Designing an antibody against a Gluconobacter helix-turn-helix protein

The target is an HTH cro/C1-type domain-containing protein from Gluconobacter, and the binder is an antibody Fv. All structures and binding outcomes here are computed, not measured.

Target sequence: MPNLTKIIARNVKALRLERDLTISIFAAKAFLSEELVSEIEEGIHRPTPEELLQISEAFQISPSRLLSDH

Starting design: VH: QVQLVQSGGGVVQPRRSLRLSCAASGFTFSDDPMHWVRQAPGKGLEWVAVIGLMGLNKYYADSVKGRFTVSRDNSKNTLYLQMNSLRAEDTSVYYCARLLVAEVTDSSAGMYSDTWGQGTLVTVSS VL: QPVLTQPPSASGSPGQRVTISCSGSSSNIGKSYINWYQQLPGTAPKLLIYSNNKRPSGVPDRFSGSKSGTSASLAISGLQSEDEAVYYCAARDPNRKGHFVFGGGTKLTVL

The predicted pose of the binder on its target:
């Protein structure tokens, strides 16, 4: 996977927008800061394994869905 | 009507275990985080534990960490608190409550508990 | 761990306005949204104010909340005997994921 940080960034943003969630609502449900979510979606911050679990739980998906480039 | 109905309390001896239940109805249970809050007799409210939407992310007050486990079964619309190694200071009324999230500004959101269960008394005494 | 400090008691006569304070530090109240809960004797807490100053449906507009700096305040105007209760402020802990904190509670007596 050539650029996992960018793959995650695109998936997080796409999943959030698909669910009609603002960054602030999504971040609260994931127990993350809005700044961190914004940095993830911008491809600036690569989520840790714990952060991936928080994100996937808030989307109610498998963590592996965040790593897929399809 | 949004409702949380609790069960599972009682009198137990120290070092024993007890499981509390909180049955939800009137809303999509899996959409909201849940938490437990307790109140010792004559005392104020103390936050105990919170659980995420799928029961994967859990956080605990220092006073119960390692002894209490929060869980949820979304197929049964039920929240649980497993209390192990109980101590006299755990004697309290235990409340379950849901957490709602609402935007405050276009870049911020707050969390609050709009619905509470009726409370379940747990008494730990020799 | 952060502390939200409330006066232990407050009082007022019917028809008066009373305020209840909730004080913290810049690391908690300054970064957090304050909720207020009313607990009538022998009952579960009830949401009164959320996100500093918002009222849920069914809460009369004589209840209001505000926040400034490191202090939050609940105001009750037109005080009624049924307002006799304990009032708690509460917030997320901005420094610990998923943690919440309650103030010590203020027992309001209606004279």

Numbering runs sequentially along each chain. Binder residues are marked VH or VL; unmarked residues are the target's.

In the starting design, the CDR-H2 loop lies against the target's helical Glu57, hydrogen bonding to it mostly through backbone. VH Val50 and VH Tyr59 press on Phe31 in a target loop, CDR-H3 covers Ser24 through Lys29, and VL Lys97 in CDR-L3 forms a salt bridge with Glu50.

Q: Is a variant with isoleucine in place of VH Gly52, arginine in place of VH Ser108 and threonine in place of VL Lys97 predicted to bind better?

A: No, it is predicted worse. VH Ile52 packs against Phe31 and Glu57, but VH Val50 and VH Tyr59 lose Phe31, perhaps crowded out. Threonine gives up the Glu50 salt bridge and a hydrogen bond to Gln54, while VH 108 stays peripheral.

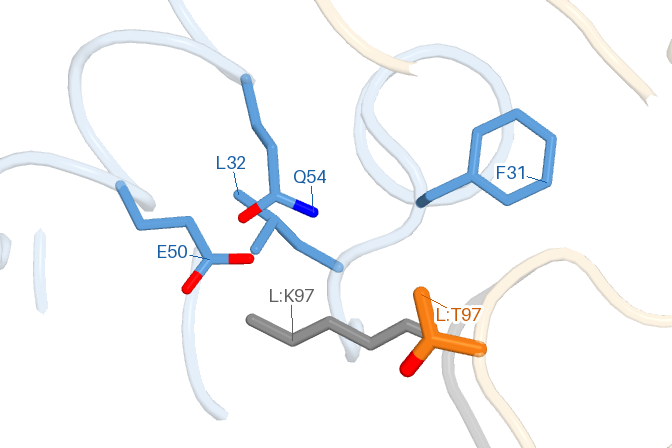
Threonine (orange) in place of VL Lys97 (gray), with target Phe31, Glu50 and Gln54 in blue. Each close-up shows one of several predicted models, with close polar atoms joined by dashes; the text counts only contacts that most of the models share.

Q: Do tyrosine in place of VH Gly52, asparagine in place of VH Leu53 and aspartate in place of VH Ser108 help or hurt?

A: They hurt the prediction badly, leaving no reliable pose. A ring may not fit where glycine sat, and polar asparagine may poorly replace leucine's packing against Ala58 and Gln60.

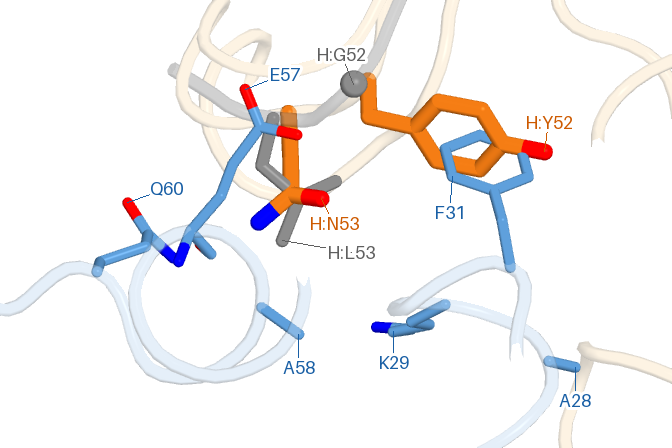
VH Tyr52 and VH Asn53 laid onto the earlier pose, near Phe31, Glu57, Ala58 and Gln60.

Q: Does a variant with arginine in place of VH Gly52, phenylalanine in place of VH Leu53 and lysine in place of VL Arg92 outperform the best design so far?

A: No, it is predicted to underperform greatly, and its placement is uncertain. VL Arg92 only grazed Ala28, so the added bulk in CDR-H2 is the likelier cause.

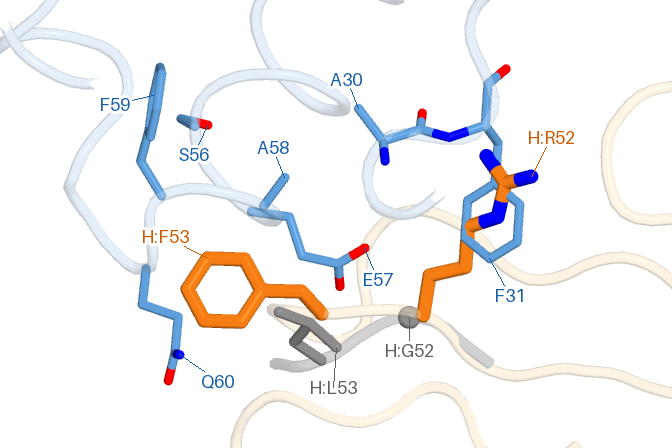
VH Arg52 and VH Phe53 laid onto the earlier pose, near Phe31, Glu57 and Gln60.

Q: Are isoleucine in place of VH Leu56, leucine in place of VH Tyr59 and arginine in place of VH Glu103 predicted to make a better binder?

A: Yes, predicted better, and all three carry forward. VH Ile56 keeps its hold on Glu57, and VH Leu59 keeps Phe31 without tyrosine's bond to Gln54. VH Arg103 drops glutamate's bonds to Thr22 and Ser24. The pose shifts: VH Pro33 and VH Leu53 reach Lys29, VH Asn57 reaches Phe31, and VH Val101 loses its packing. No one mutation can be credited.

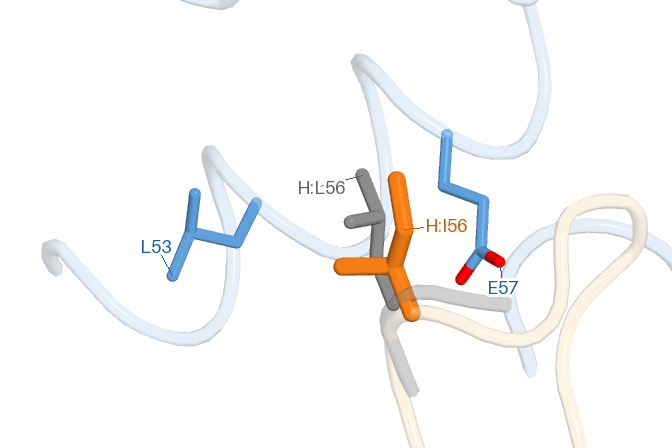
Isoleucine in place of VH Leu56, beside target Leu53 and Glu57.

Q: Does serine in place of VL Lys97 help or hurt?

A: Neither, by prediction. In the shifted pose lysine only brushes the target, so there is probably little to lose. VL Gly98 gains a backbone bond with Phe31, while VH Leu53 loses Gln60.

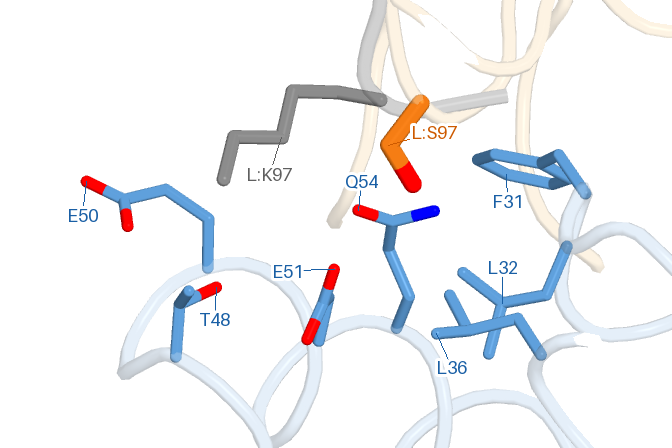
Serine in place of VL Lys97, near Phe31, Leu32, Glu51 and Gln54.

Q: Do methionine in place of VH Leu53, valine in place of VH Ile56 and histidine in place of VL Ser32 outperform the best design so far?

A: No, they are predicted to fall far short. Methionine keeps leucine's packing partners but loses its backbone bond to Glu57. Valine preserves isoleucine's contacts, histidine scarcely reaches the target, and VL Lys31 loses Glu35. These modest changes do not fully explain the drop.

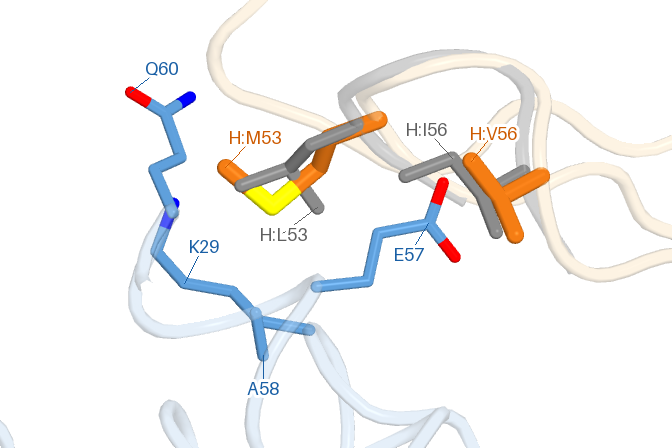
VH Met53 and VH Val56, with Lys29, Glu57, Ala58 and Gln60.

Q: Is the variant with isoleucine in place of VH Val50 predicted to be the better binder?

A: No, predicted comparable. Both branched, nonpolar side chains pack against Phe31. The pose moves, restoring the packing of VH Val101 but costing other contacts with Lys29, apparently an even trade.

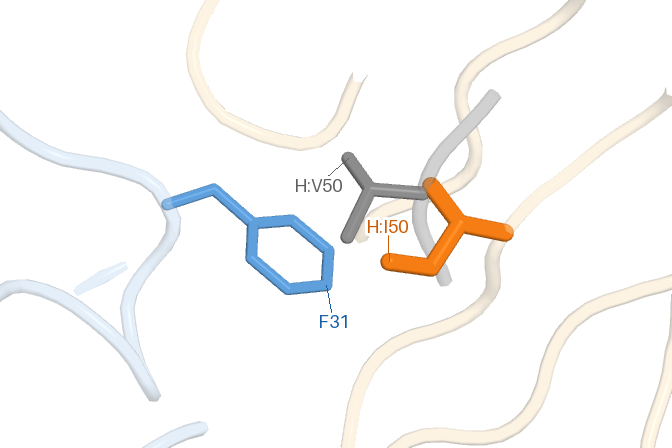
Isoleucine in place of VH Val50, beside Phe31.

Q: Does threonine in place of VH Leu100 help or hurt?

A: Neither, in the prediction. This CDR-H3 position loses Ile25, as do VH Ala102 and VH Tyr112, which suggests that this hydrophobic patch contributes little here.

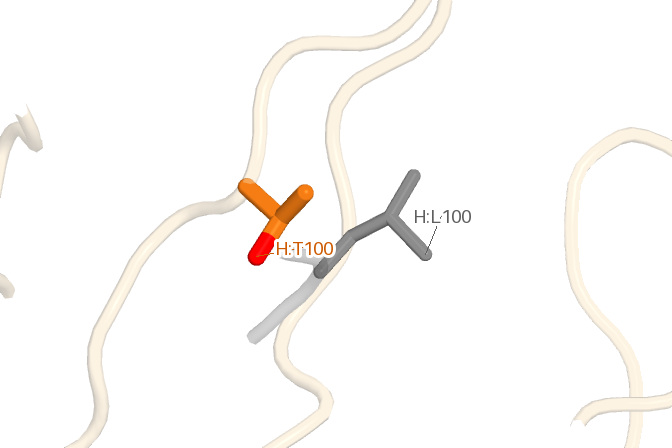
Threonine in place of VH Leu100, with the old binder laid onto the new pose and no target residue close enough to draw.

Q: Do threonine in place of VH Asn57, isoleucine in place of VH Val101 and arginine in place of VL Lys97 outperform the best design so far?

A: Yes, by a large predicted margin, and all three are kept. Compact threonine retains Phe31 and the hydrogen bonds to Glu57 while releasing target Leu53 and Gln54. VL Arg97 lies against Leu32 and pairs with negatively charged Glu51; VH Ile101 only skims Ala28. The pose shifts again, letting VH Arg103 bond to Ser24 and form a salt bridge with Glu34. Each mutation's share is unknown.

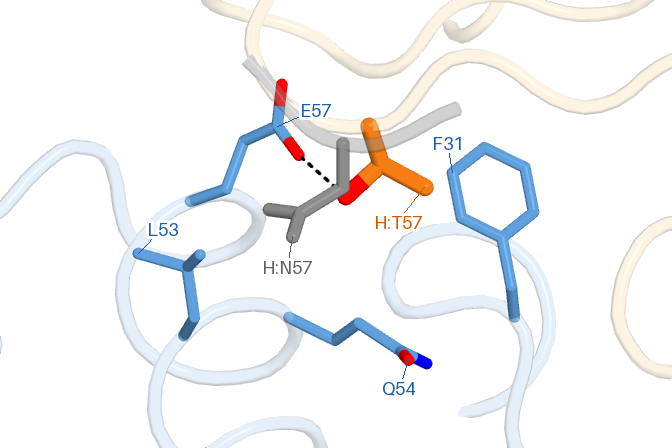
Threonine in place of VH Asn57, with target Phe31, Leu53, Gln54 and Glu57.

Q: Are glutamine in place of VH Pro33, phenylalanine in place of VH Leu53 and leucine in place of VH Met54 predicted to bind better?

A: No, predicted far worse. Glutamine bonds to the backbone of Ala28 and Lys29, but VH Asp31 and VH Asp32 lose their bonds to Lys29. Phenylalanine keeps leucine's packing but loses the backbone bond to Glu57. VH Leu54 matches methionine's contacts.

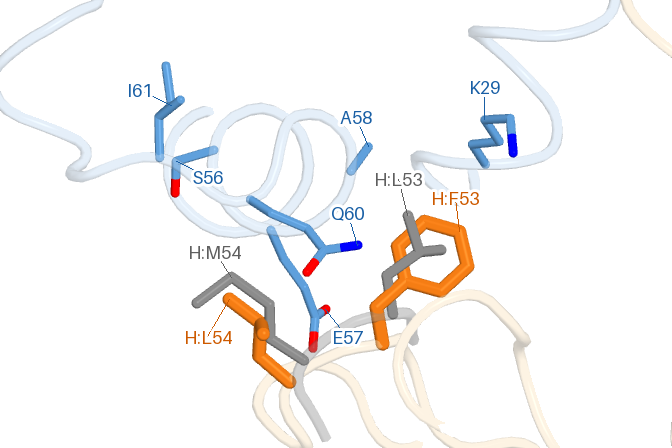
VH Phe53 and VH Leu54, with Lys29, Glu57, Ala58 and Gln60.

Q: Do tyrosine in place of VH Ile51, leucine in place of VH Gly52 and tyrosine in place of VL Gly98 help or hurt?

A: They hurt severely in the prediction, and no trustworthy pose emerges. All three original residues lightly touch Phe31, so larger ones may overfill the space around its ring.

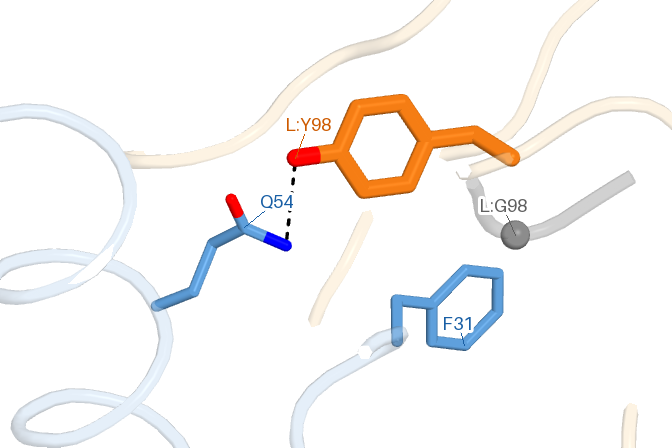
Tyrosine in place of VL Gly98, near Phe31 and Gln54.

Q: Does glutamine in place of VH Pro33, on its own, outperform the best design so far?

A: No, it is predicted to underperform. This CDR-H1 position keeps Phe31 and bonds to the backbone of Ala28 and Lys29. However, proline's packing on Lys29 disappears, along with the salt bridge from VH Asp32 to that lysine, and these probably matter more.

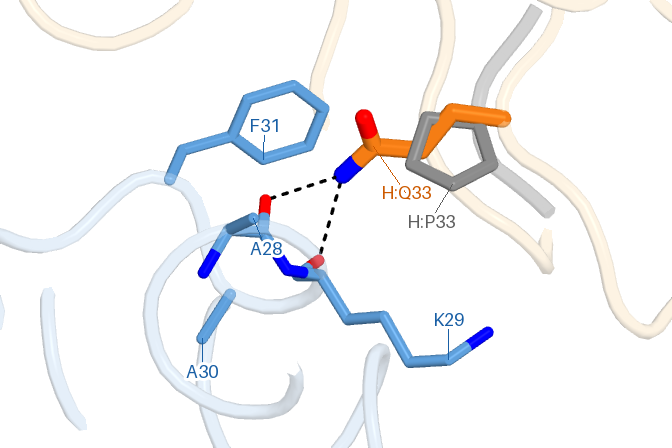
Glutamine in place of VH Pro33, with Ala28, Lys29 and Phe31.

Q: Is phenylalanine in place of VH Leu53, on its own, predicted to make a better binder?

A: No, predicted far worse, with no dependable pose. This mutation alone could account for the drops in earlier variants carrying it. Since those with asparagine or methionine also fared poorly, the site by Ala58 and Gln60 may need leucine's shape as well as its hydrophobicity.

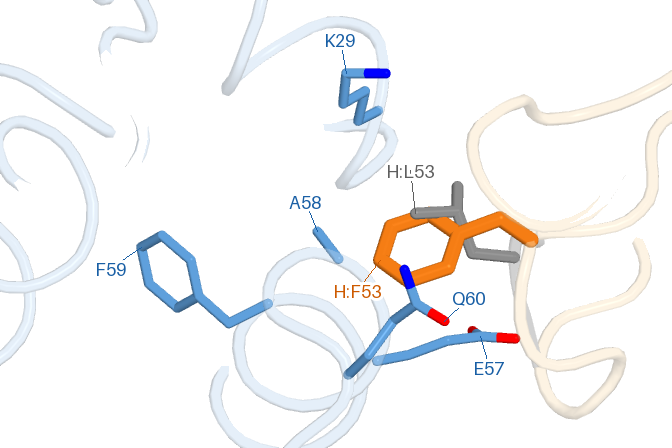
VH Phe53 laid onto the earlier pose, near Glu57, Ala58 and Gln60.

Q: Does arginine in place of VH Leu59 help or hurt?

A: It hurts predicted binding. Arginine gains a salt bridge with Glu50 and a hydrogen bond to Gln54, but abandons Phe31, which both tyrosine and leucine covered. Burying that ring seems worth more than polar bonds that compete with water.

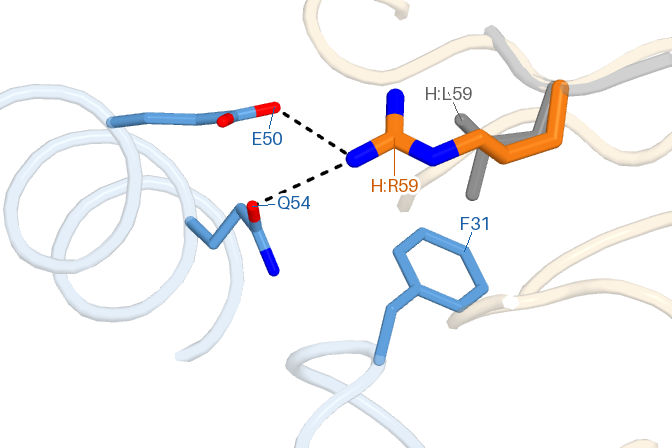
Arginine in place of VH Leu59, with Phe31, Glu50 and Gln54.

Q: Does proline in place of VL Arg97 outperform the best design so far?

A: Yes, it is predicted to outperform it and is kept. Proline holds on to Leu32 without the Glu51 salt bridge, so positive charge looks dispensable here. The contacts do not explain the gain, though proline may usefully stiffen CDR-L3.

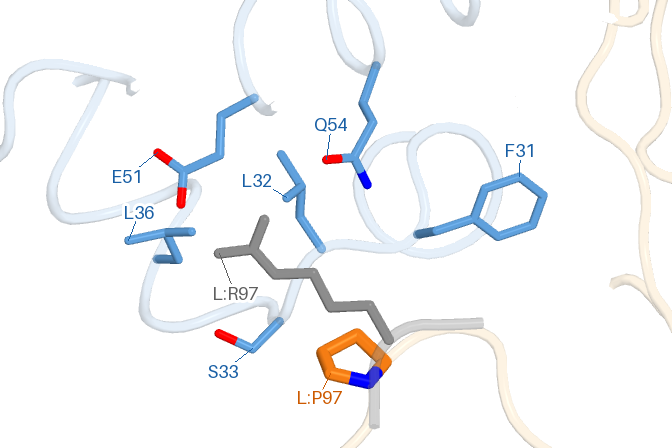
Proline in place of VL Arg97, near Phe31, Leu32 and Glu51.

This variant is the best overall, predicted to bind far better than the start, with a confidently modelled interface. It carries VH Ile56, VH Thr57, VH Leu59, VH Ile101, VH Arg103 and VL Pro97.

Final design: VH: QVQLVQSGGGVVQPRRSLRLSCAASGFTFSDDPMHWVRQAPGKGLEWVAVIGLMGITKLYADSVKGRFTVSRDNSKNTLYLQMNSLRAEDTSVYYCARLLIARVTDSSAGMYSDTWGQGTLVTVSS VL: QPVLTQPPSASGSPGQRVTISCSGSSSNIGKSYINWYQQLPGTAPKLLIYSNNKRPSGVPDRFSGSKSGTSASLAISGLQSEDEAVYYCAARDPNRPGHFVFGGGTKLTVL

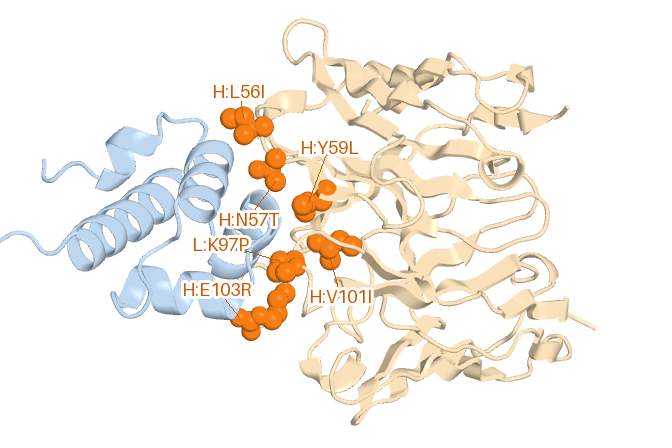
The final complex, with the target pale blue, the binder pale orange and side chains that differ from the start as orange spheres.

The predictions favor a binder centered on the target's Glu57 and Phe31. Glu57 takes backbone hydrogen bonds from VH 53 through VH 57, plus a side-chain bond from VH Thr57. Phe31 suits modest, largely nonpolar neighbors: proline at VH 33, valine or isoleucine at VH 50, threonine at VH 57 and leucine at VH 59. Leucine at VH 53 covers Ala58 and Gln60, and proline at VL 97 meets Leu32. CDR-H3 packing on Ile25 appears more forgiving.

The predictions disfavor replacing VH Leu53 and trading packing on Phe31 or Lys29 for new polar bonds. Glycine also looks safest at VH 52, although larger residues there were only tried alongside other mutations.